User: Which surface of this bacteriocin immunity protein from Collimonas does the minibinder cover?

Target: MSTQLEKISIDAYFKKIETLSALSLYGQNVKIATHHIVKDVCEFAKNNANNPNTYLLALKEQLTAMANRTHPSMPGYKSTMEYAASLIVIHKL

Starting binder: SSSAEEEAALEDFKKLLKPFLEKMQKDLDDWLDKNGGGNGDDDDDFEDFYSDEQLRELDRIIDRWMEYFDKNVGPEFEEAMEVLRRHDQ

Structure prediction before any mutation:
């Protein structure tokens, strides 16, 4: 898969998780849907990415960076991104 | 940097997306009611709780959310997320 296509797909998965994070602002428990999306992106990376660990690290870093920038008054939004990042396992890091 | 600016941006985001988010919340609630509420240890054994058919149903729901989102909410979503991401400077 091309580097440009990898970047596009990383941004698309990040956007999906941001959408679920927005749902959690209303108190909705999105852990099941979040877990499912993270499993989906891990399988996508294994099957399609040139280096699955590099691909998943980029997504994990985007999620972690956004969570760290999220104001403490938005705990559901922050915690959903932290949860998604925690589900991404990077084996050689 | 101001937490008041971040809180205002969040409120604008909530107002902009609220009707769409309520629709998504209903779809998820309906799936949970139909298939048994996901209570307990969701982190470790998610797929062991649900059948392959139940998980495919969840896939279809999430895919519909993303398709609807891209076609109907995309521009407003991009504007809202730009405000939240500006705190990255």
């Amino acid at each position: 898969m091309s580097t440009q296509l990898e970047k596009i797909s990383i941004d698309a998965y990040f956007k999906k998780i941001e959408t679920l994070s927005a749902l959690s602002l209303y108190g909705q428990n999105v852990k099941i849907a979040t877990h499912h999306i993270v499993k989906d992106v891990c399988e996508f990376a294994k099957n399609n990415a040139n280096n699955p660990n590099t691909y998943l690290l980029a997504l994990k870093e985007q999620l972690t960076a956004m969570a760290n920038r999220t104001h403490p008054s938005m705990p559901g939004y922050k915690s959903t991104m932290e949860y998604a990042a925690s589900l991404i396992v990077i084996h050689k890091l | 940097s101001s937490s008041a600016e971040e809180e205002a941006a969040l409120e604008d985001f909530k107002k902009l997306l609220k009707p769409f988010l309520e629709k998504m919340q209903k779809d998820l609630d309906d799936w949970l009611d139909k298939n048994g509420g996901g209570n307990g240890d969701d982190d470790d054994d998610f797929e062991d709780f649900y059948s392959d058919e139940q998980l495919r149903e969840l896939d279809r729901i999430i895919d519909r959310w993303m398709e609807y989102f891209d076609k109907n909410v995309g521009p407003e979503f991009e504007e809202a997320m730009e405000v939240l991401r500006r705190h990255d400077q």

Advisor: Its two helices and their connecting loop cover a largely helical face, from the target's Lys15 to Lys39, plus a patch around His71 and Met74. All structures and binding outcomes here are computed predictions, not assay results.

User: What does Leu32Arg + Asp70Phe + Asp88Leu do to the binder?

Advisor: Leu32 grazes the target's Ile32, Asp70 forms a salt bridge with its Lys15, and Asp88 rests against its Arg69. The mutant is predicted to bind worse than the start. Its placement is uncertain, but phenylalanine cannot keep the salt bridge, which may contribute.

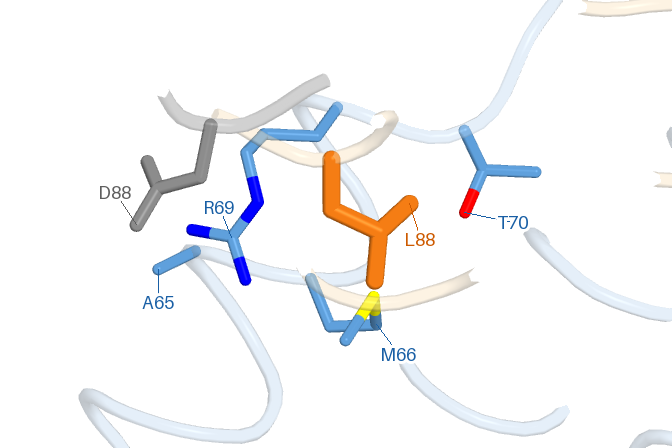
Asp88Leu overlaid on the earlier pose near target Met66, Arg69 and Thr70, with the old side chain gray, the new orange and target residues blue. These views use one predicted model apiece and draw its polar contacts as dashes; the discussion ignores those that don't recur across predictions.

User: What about Leu58Ser + Asp88Tyr?

Advisor: Leu58 lies against the target's His36, and Asp88 against its Arg69. This pair underperforms the start in silico. No reliable arrangement emerges, though small, polar serine plausibly covers His36 less well.

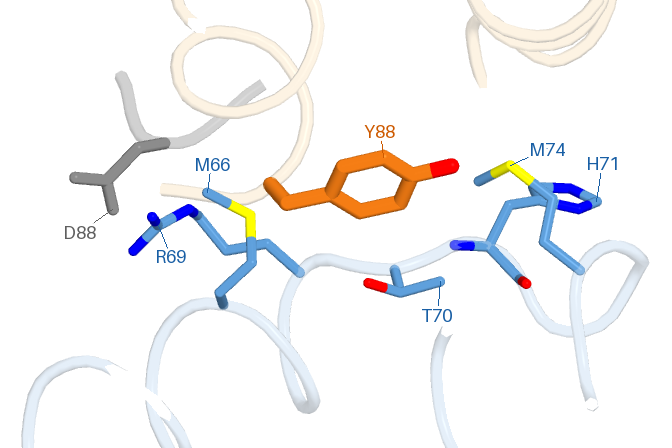
Asp88Tyr overlaid on the earlier pose near target Arg69, Thr70 and His71.

User: And Phe46Thr + Glu47Val, in the loop?

Advisor: Phe46 contacts the target's Ile32, His35 and His36, while Glu47 pairs with its Lys39. The changes are predicted to boost binding, giving a new running best. Thr46 only brushes Ile32 and His35, and Val47 now sits against both. Nonpolar contact from position 47 may offset the lost salt bridge, although neither change is tested alone.

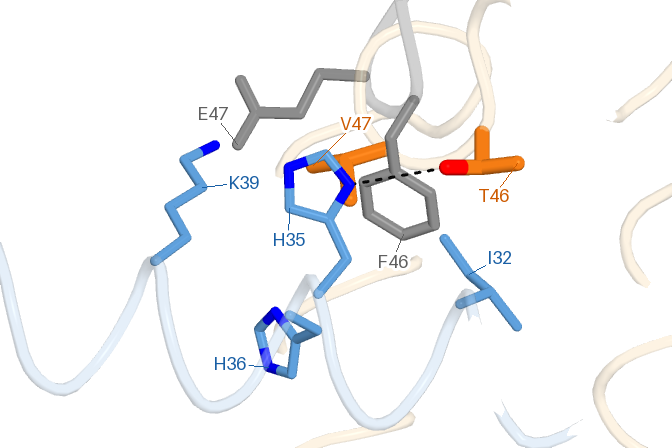
Phe46Thr + Glu47Val beside target Ile32, His35, His36 and Lys39.

User: From there, how does Phe13Met + Asp59Arg + Met81Val fare?

Advisor: Phe13 touches the target's Ala22 and Leu25, Asp59 its His36, and Met81 its Tyr77. The mutant is predicted to bind far worse, and the complex is poorly defined. Arginine might relieve repulsion between Asp59 and the target's nearby Asp40, but altering two hydrophobic contacts and the His36 contact could outweigh that.

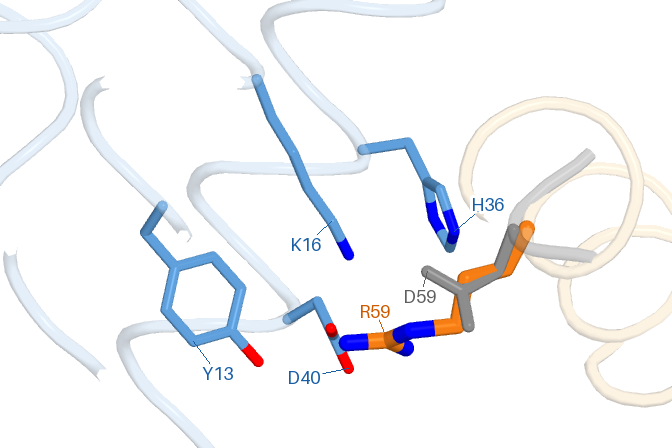
Asp59Arg overlaid on the earlier pose near target Lys16, His36 and Asp40.

User: What happens with Leu21Ala + Val47Leu + Arg85Phe?

Advisor: Leu21 meets the target's Leu23 and Tyr26, and Val47 its Ile32 and His35. Arg85 pairs with its Glu18 and touches its Met66. The combination is predicted to be neutral, so the running best stands. Ala21 keeps only Tyr26, Leu47 reaches His35, His36 and Lys39, and Phe85 nestles among the target's Met66, Arg69, Thr70, Met74 and Tyr77. That new packing may just balance the lost contacts.

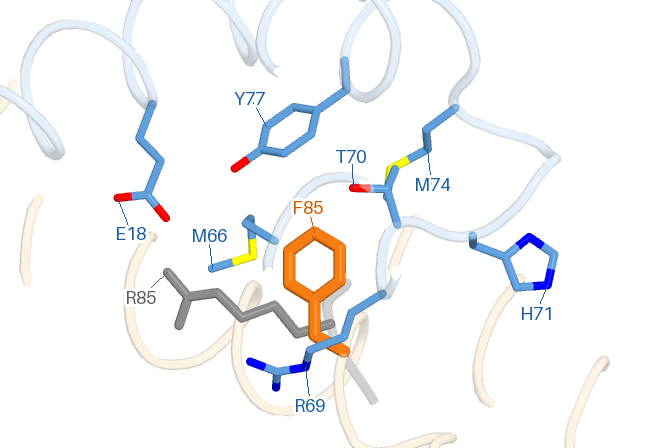
Arg85Phe among target Glu18, Met66, Arg69, Met74 and Tyr77.

User: And Trp31Phe + Val47Ala?

Advisor: Trp31 skims the target's Ile32, and Val47 contacts its Ile32 and His35. Predicted binding is about level with the running best, which stays. Phe31 has no lasting target contact, while Ala47 touches His35 and His36 and makes a backbone hydrogen bond with His35. The loop seems to accommodate nonpolar side chains of several sizes.

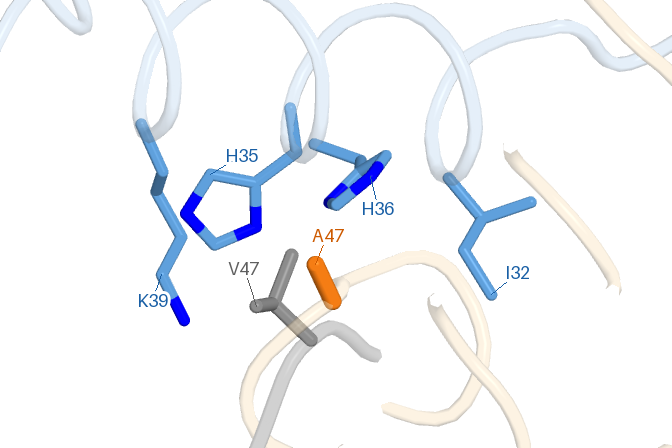
Val47Ala near target Ile32, His35 and His36.

User: What does Glu78Asp + Met81Asp do?

Advisor: Glu78 sits near the target's like-charged Glu18, and Met81 leans on its Tyr77. These changes are predicted to be deleterious. The binding geometry is unresolved, but Asp81 replaces a hydrophobic contact with another negative charge, probably unwelcome near Glu18.

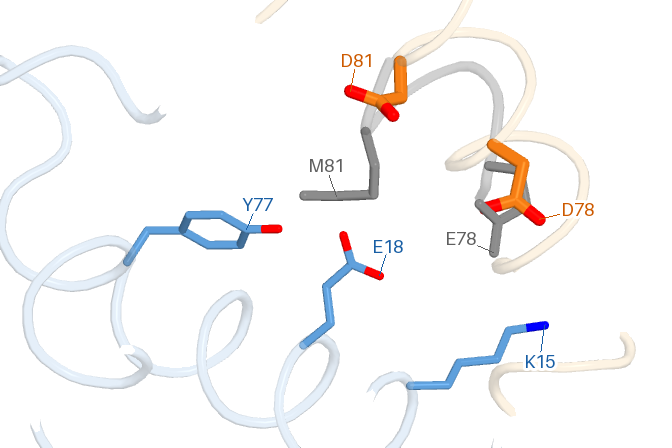
Glu78Asp + Met81Asp overlaid on the earlier pose near target Lys15, Glu18 and Tyr77.

User: How about Leu32Lys + Ala80Leu?

Advisor: Leu32 has only glancing contact with the target's Ile32, and Ala80 has no consistent partner. The mutant is predicted to bind far better and becomes the running best. Neither new residue adds contact. Elsewhere, the binder's Phe20 gains the target's Leu23, and Leu21 and Met24 gain its Gln28, while some contacts around its His36 disappear. The first helix may seat differently, but contacts alone don't explain so large a gain.

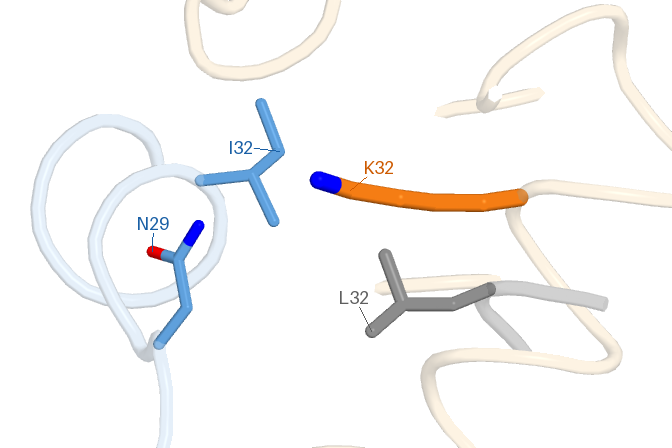
Leu32Lys beside target Asn29 and Ile32.

User: What comes of adding Glu7Lys + Met24Val?

Advisor: Glu7 makes no steady contact, while Met24 lies against the target's Leu23 and Gln28. This mutant outperforms the running best in silico and replaces it. Lys7 remains unengaged, Val24 keeps Leu23, and the binder's Ile62 regains contact with the target's Ile37. A compact side chain at 24 may help the helices settle, though Lys7 could also contribute.

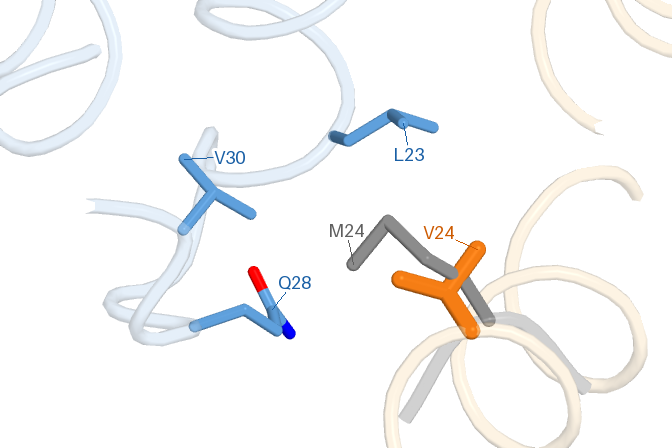
Met24Val near target Leu23, Gln28 and Val30.

User: And Gln25Phe + Phe69Leu?

Advisor: Gln25 just reaches the target's Asn29, and Phe69 covers its Thr19 and Ala22. The pair is predicted to diminish binding sharply. The binder shifts, with Phe25 against the target's Gln28 and Leu69 scarcely reaching Thr19. Leucine may be too small to replace the ring over these small residues, but Phe25 could also drive the shift.

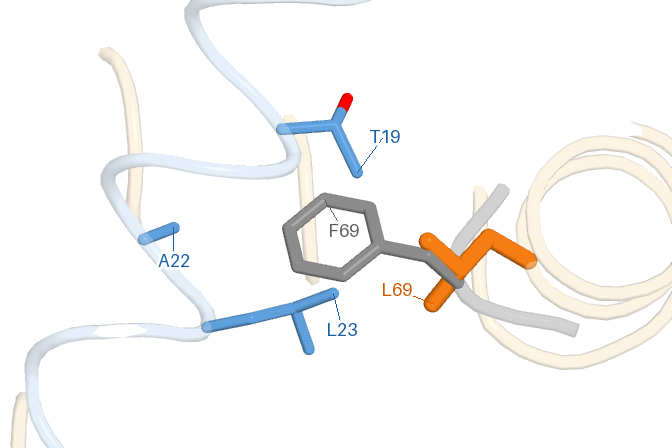
Phe69Leu beside target Thr19, Ala22 and Leu23.

User: What about Glu6Arg + Leu84Phe?

Advisor: Glu6 hydrogen-bonds to the target's His71, which Leu84 also touches. The predicted effect is neutral, and neither change is kept. Arg6 preserves the hydrogen bond, and Phe84 contacts both His71 and the target's Met74. This edge appears tolerant, perhaps because histidine can donate or accept hydrogen bonds.

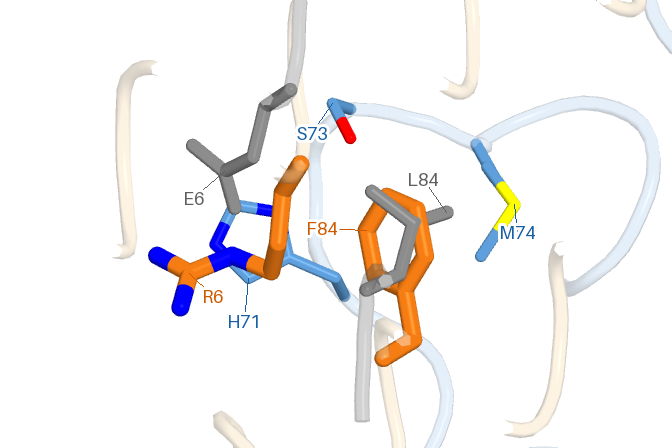
Glu6Arg + Leu84Phe around target His71, Ser73 and Met74.

User: How does Leu21His + Leu58Pro compare?

Advisor: Leu21 contacts the target's Leu23 and Gln28, and Leu58 its Ile32 and His36. Binding is predicted to be much worse, with no dependable placement. Proline probably disrupts the second helix, and polar histidine may suit Leu23 poorly.

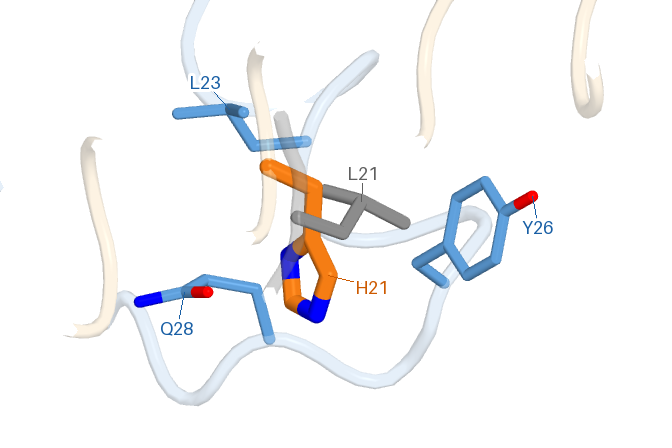
Leu21His near target Leu23, Tyr26 and Gln28.

User: And Val24Met + Leu28Trp?

Advisor: Val24 touches the target's Leu23, and Leu28 brushes its Asn29 and Ile32. The mutant underperforms by a wide margin in silico. Met24 retains Leu23, while Trp28 hydrogen-bonds to the Asn29 backbone and meets the target's Ala33. However, the binder's Leu21, Trp31 and Asp45 lose contacts, suggesting that the added bulk displaces neighbors.

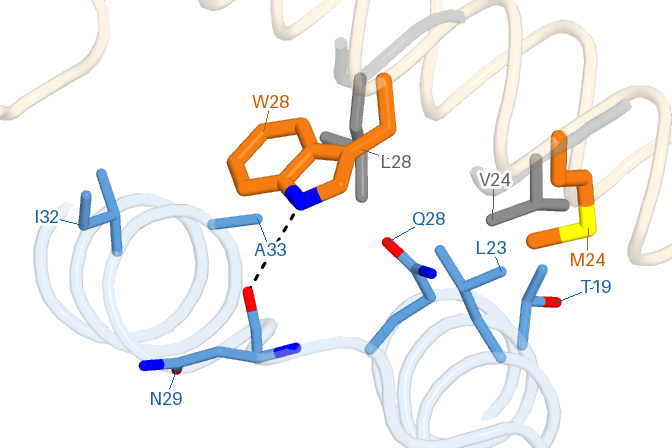
Val24Met + Leu28Trp near target Leu23, Asn29 and Ala33, with the old binder overlaid on the new pose.

User: What does Leu55Lys + Gly74Gln + Asp88Met do?

Advisor: Leu55 grazes the target's His36 and Lys39, Gly74 has no regular partner, and Asp88 skims its Arg69. Together the changes are predicted to be beneficial, and all are carried forward. Lys55 stays marginal, Gln74 hydrogen-bonds to the target's Lys15, and Met88 rests on its His71. The binder's Leu10, Phe13 and Leu17 also engage the target's Tyr26. Any of these could help, and glutamine should favor a helix more than glycine does.

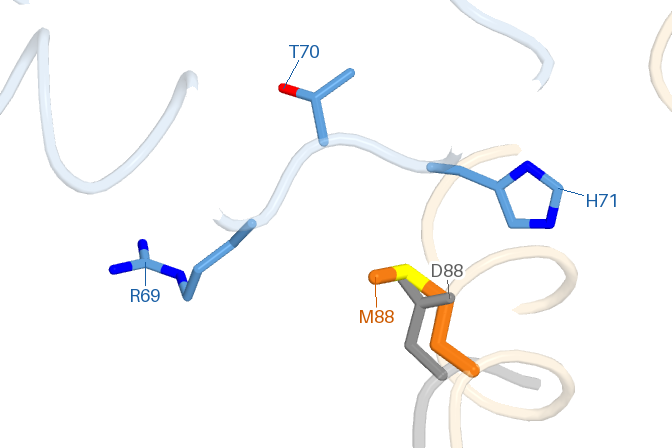
Asp88Met beside target Arg69, Thr70 and His71.

User: What about Ser3Lys + Lys14Leu?

Advisor: Ser3 has no stable contact, while Lys14 lies against the target's Tyr26 and shares a backbone hydrogen bond with it. This mutant is predicted to bind worse. Lys3 stays free, and Leu14 touches the target's Leu25 and Tyr26 without that bond. Leu10, Phe13 and Leu17 lose their Tyr26 contacts too, which may explain the decline.

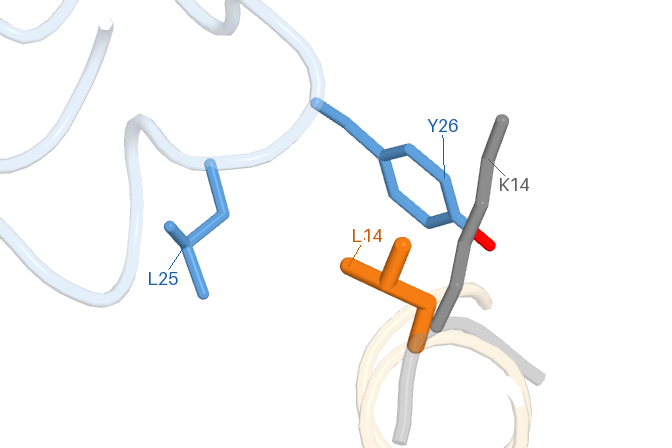
Lys14Leu beside target Leu25 and Tyr26.

User: And Glu22Asp + Asp41Gly?

Advisor: Neither old residue consistently touches the target. The changes are predicted to diminish binding. The replacements make no steady contact either, but the binder's Leu17 loses the target's Tyr26, and Val24 and Gln25 lose contacts with its Gln28. The cause is probably indirect, since aspartate favors helices less and glycine loosens loops.

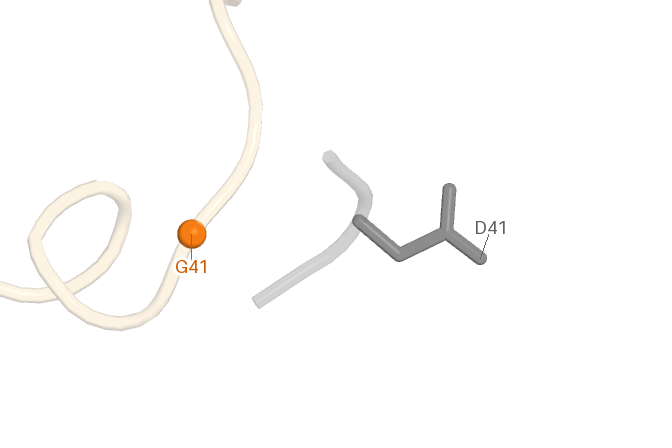
Asp41Gly with the old binder overlaid on the new pose and no target residue close enough to draw.

User: Which design is best overall?

Advisor: The one carrying Glu7Lys + Met24Val + Leu32Lys + Phe46Thr + Glu47Val + Leu55Lys + Gly74Gln + Ala80Leu + Asp88Met. It is predicted to bind far better than the start, with a confidently modelled interface.

Final binder: SSSAEEKAALEDFKKLLKPFLEKVQKDLDDWKDKNGGGNGDDDDDTVDFYSDEQKRELDRIIDRWMEYFDKNVQPEFEELMEVLRRHMQ

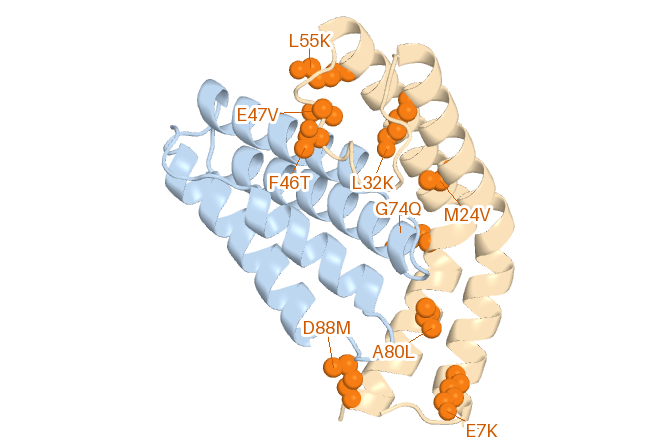
The final complex, with the target pale blue, the binder pale orange and side chains that differ from the start as orange spheres.

User: What does this target want from a binder?

Advisor: The predictions favor a hydrophobic center: the binder's Phe13, Leu17, Phe20, Leu21, Trp65 and Phe69 over the target's Thr19 to Tyr26, with compact valine at 24. Binder Leu58 and Ile62 cover the target's His36, and a nonpolar residue at 47 meets its His35. Binder Met81, Leu84 and Met88 cover the target's patch of His71, Met74 and Tyr77.

They also favor polar partners around that center: binder Asp70 and Gln74 for target Lys15, Asp48 for Lys39, Asp59 for His36, and Gln25 for Gln28, with Lys14 against Tyr26.

Because the changes come in groups, individual credit is uncertain. Still, the predictions argue against extra bulk at binder positions 24 and 28, smaller side chains at 69 or 81, serine or proline at 58, and disturbing the contacts with the target's Tyr26.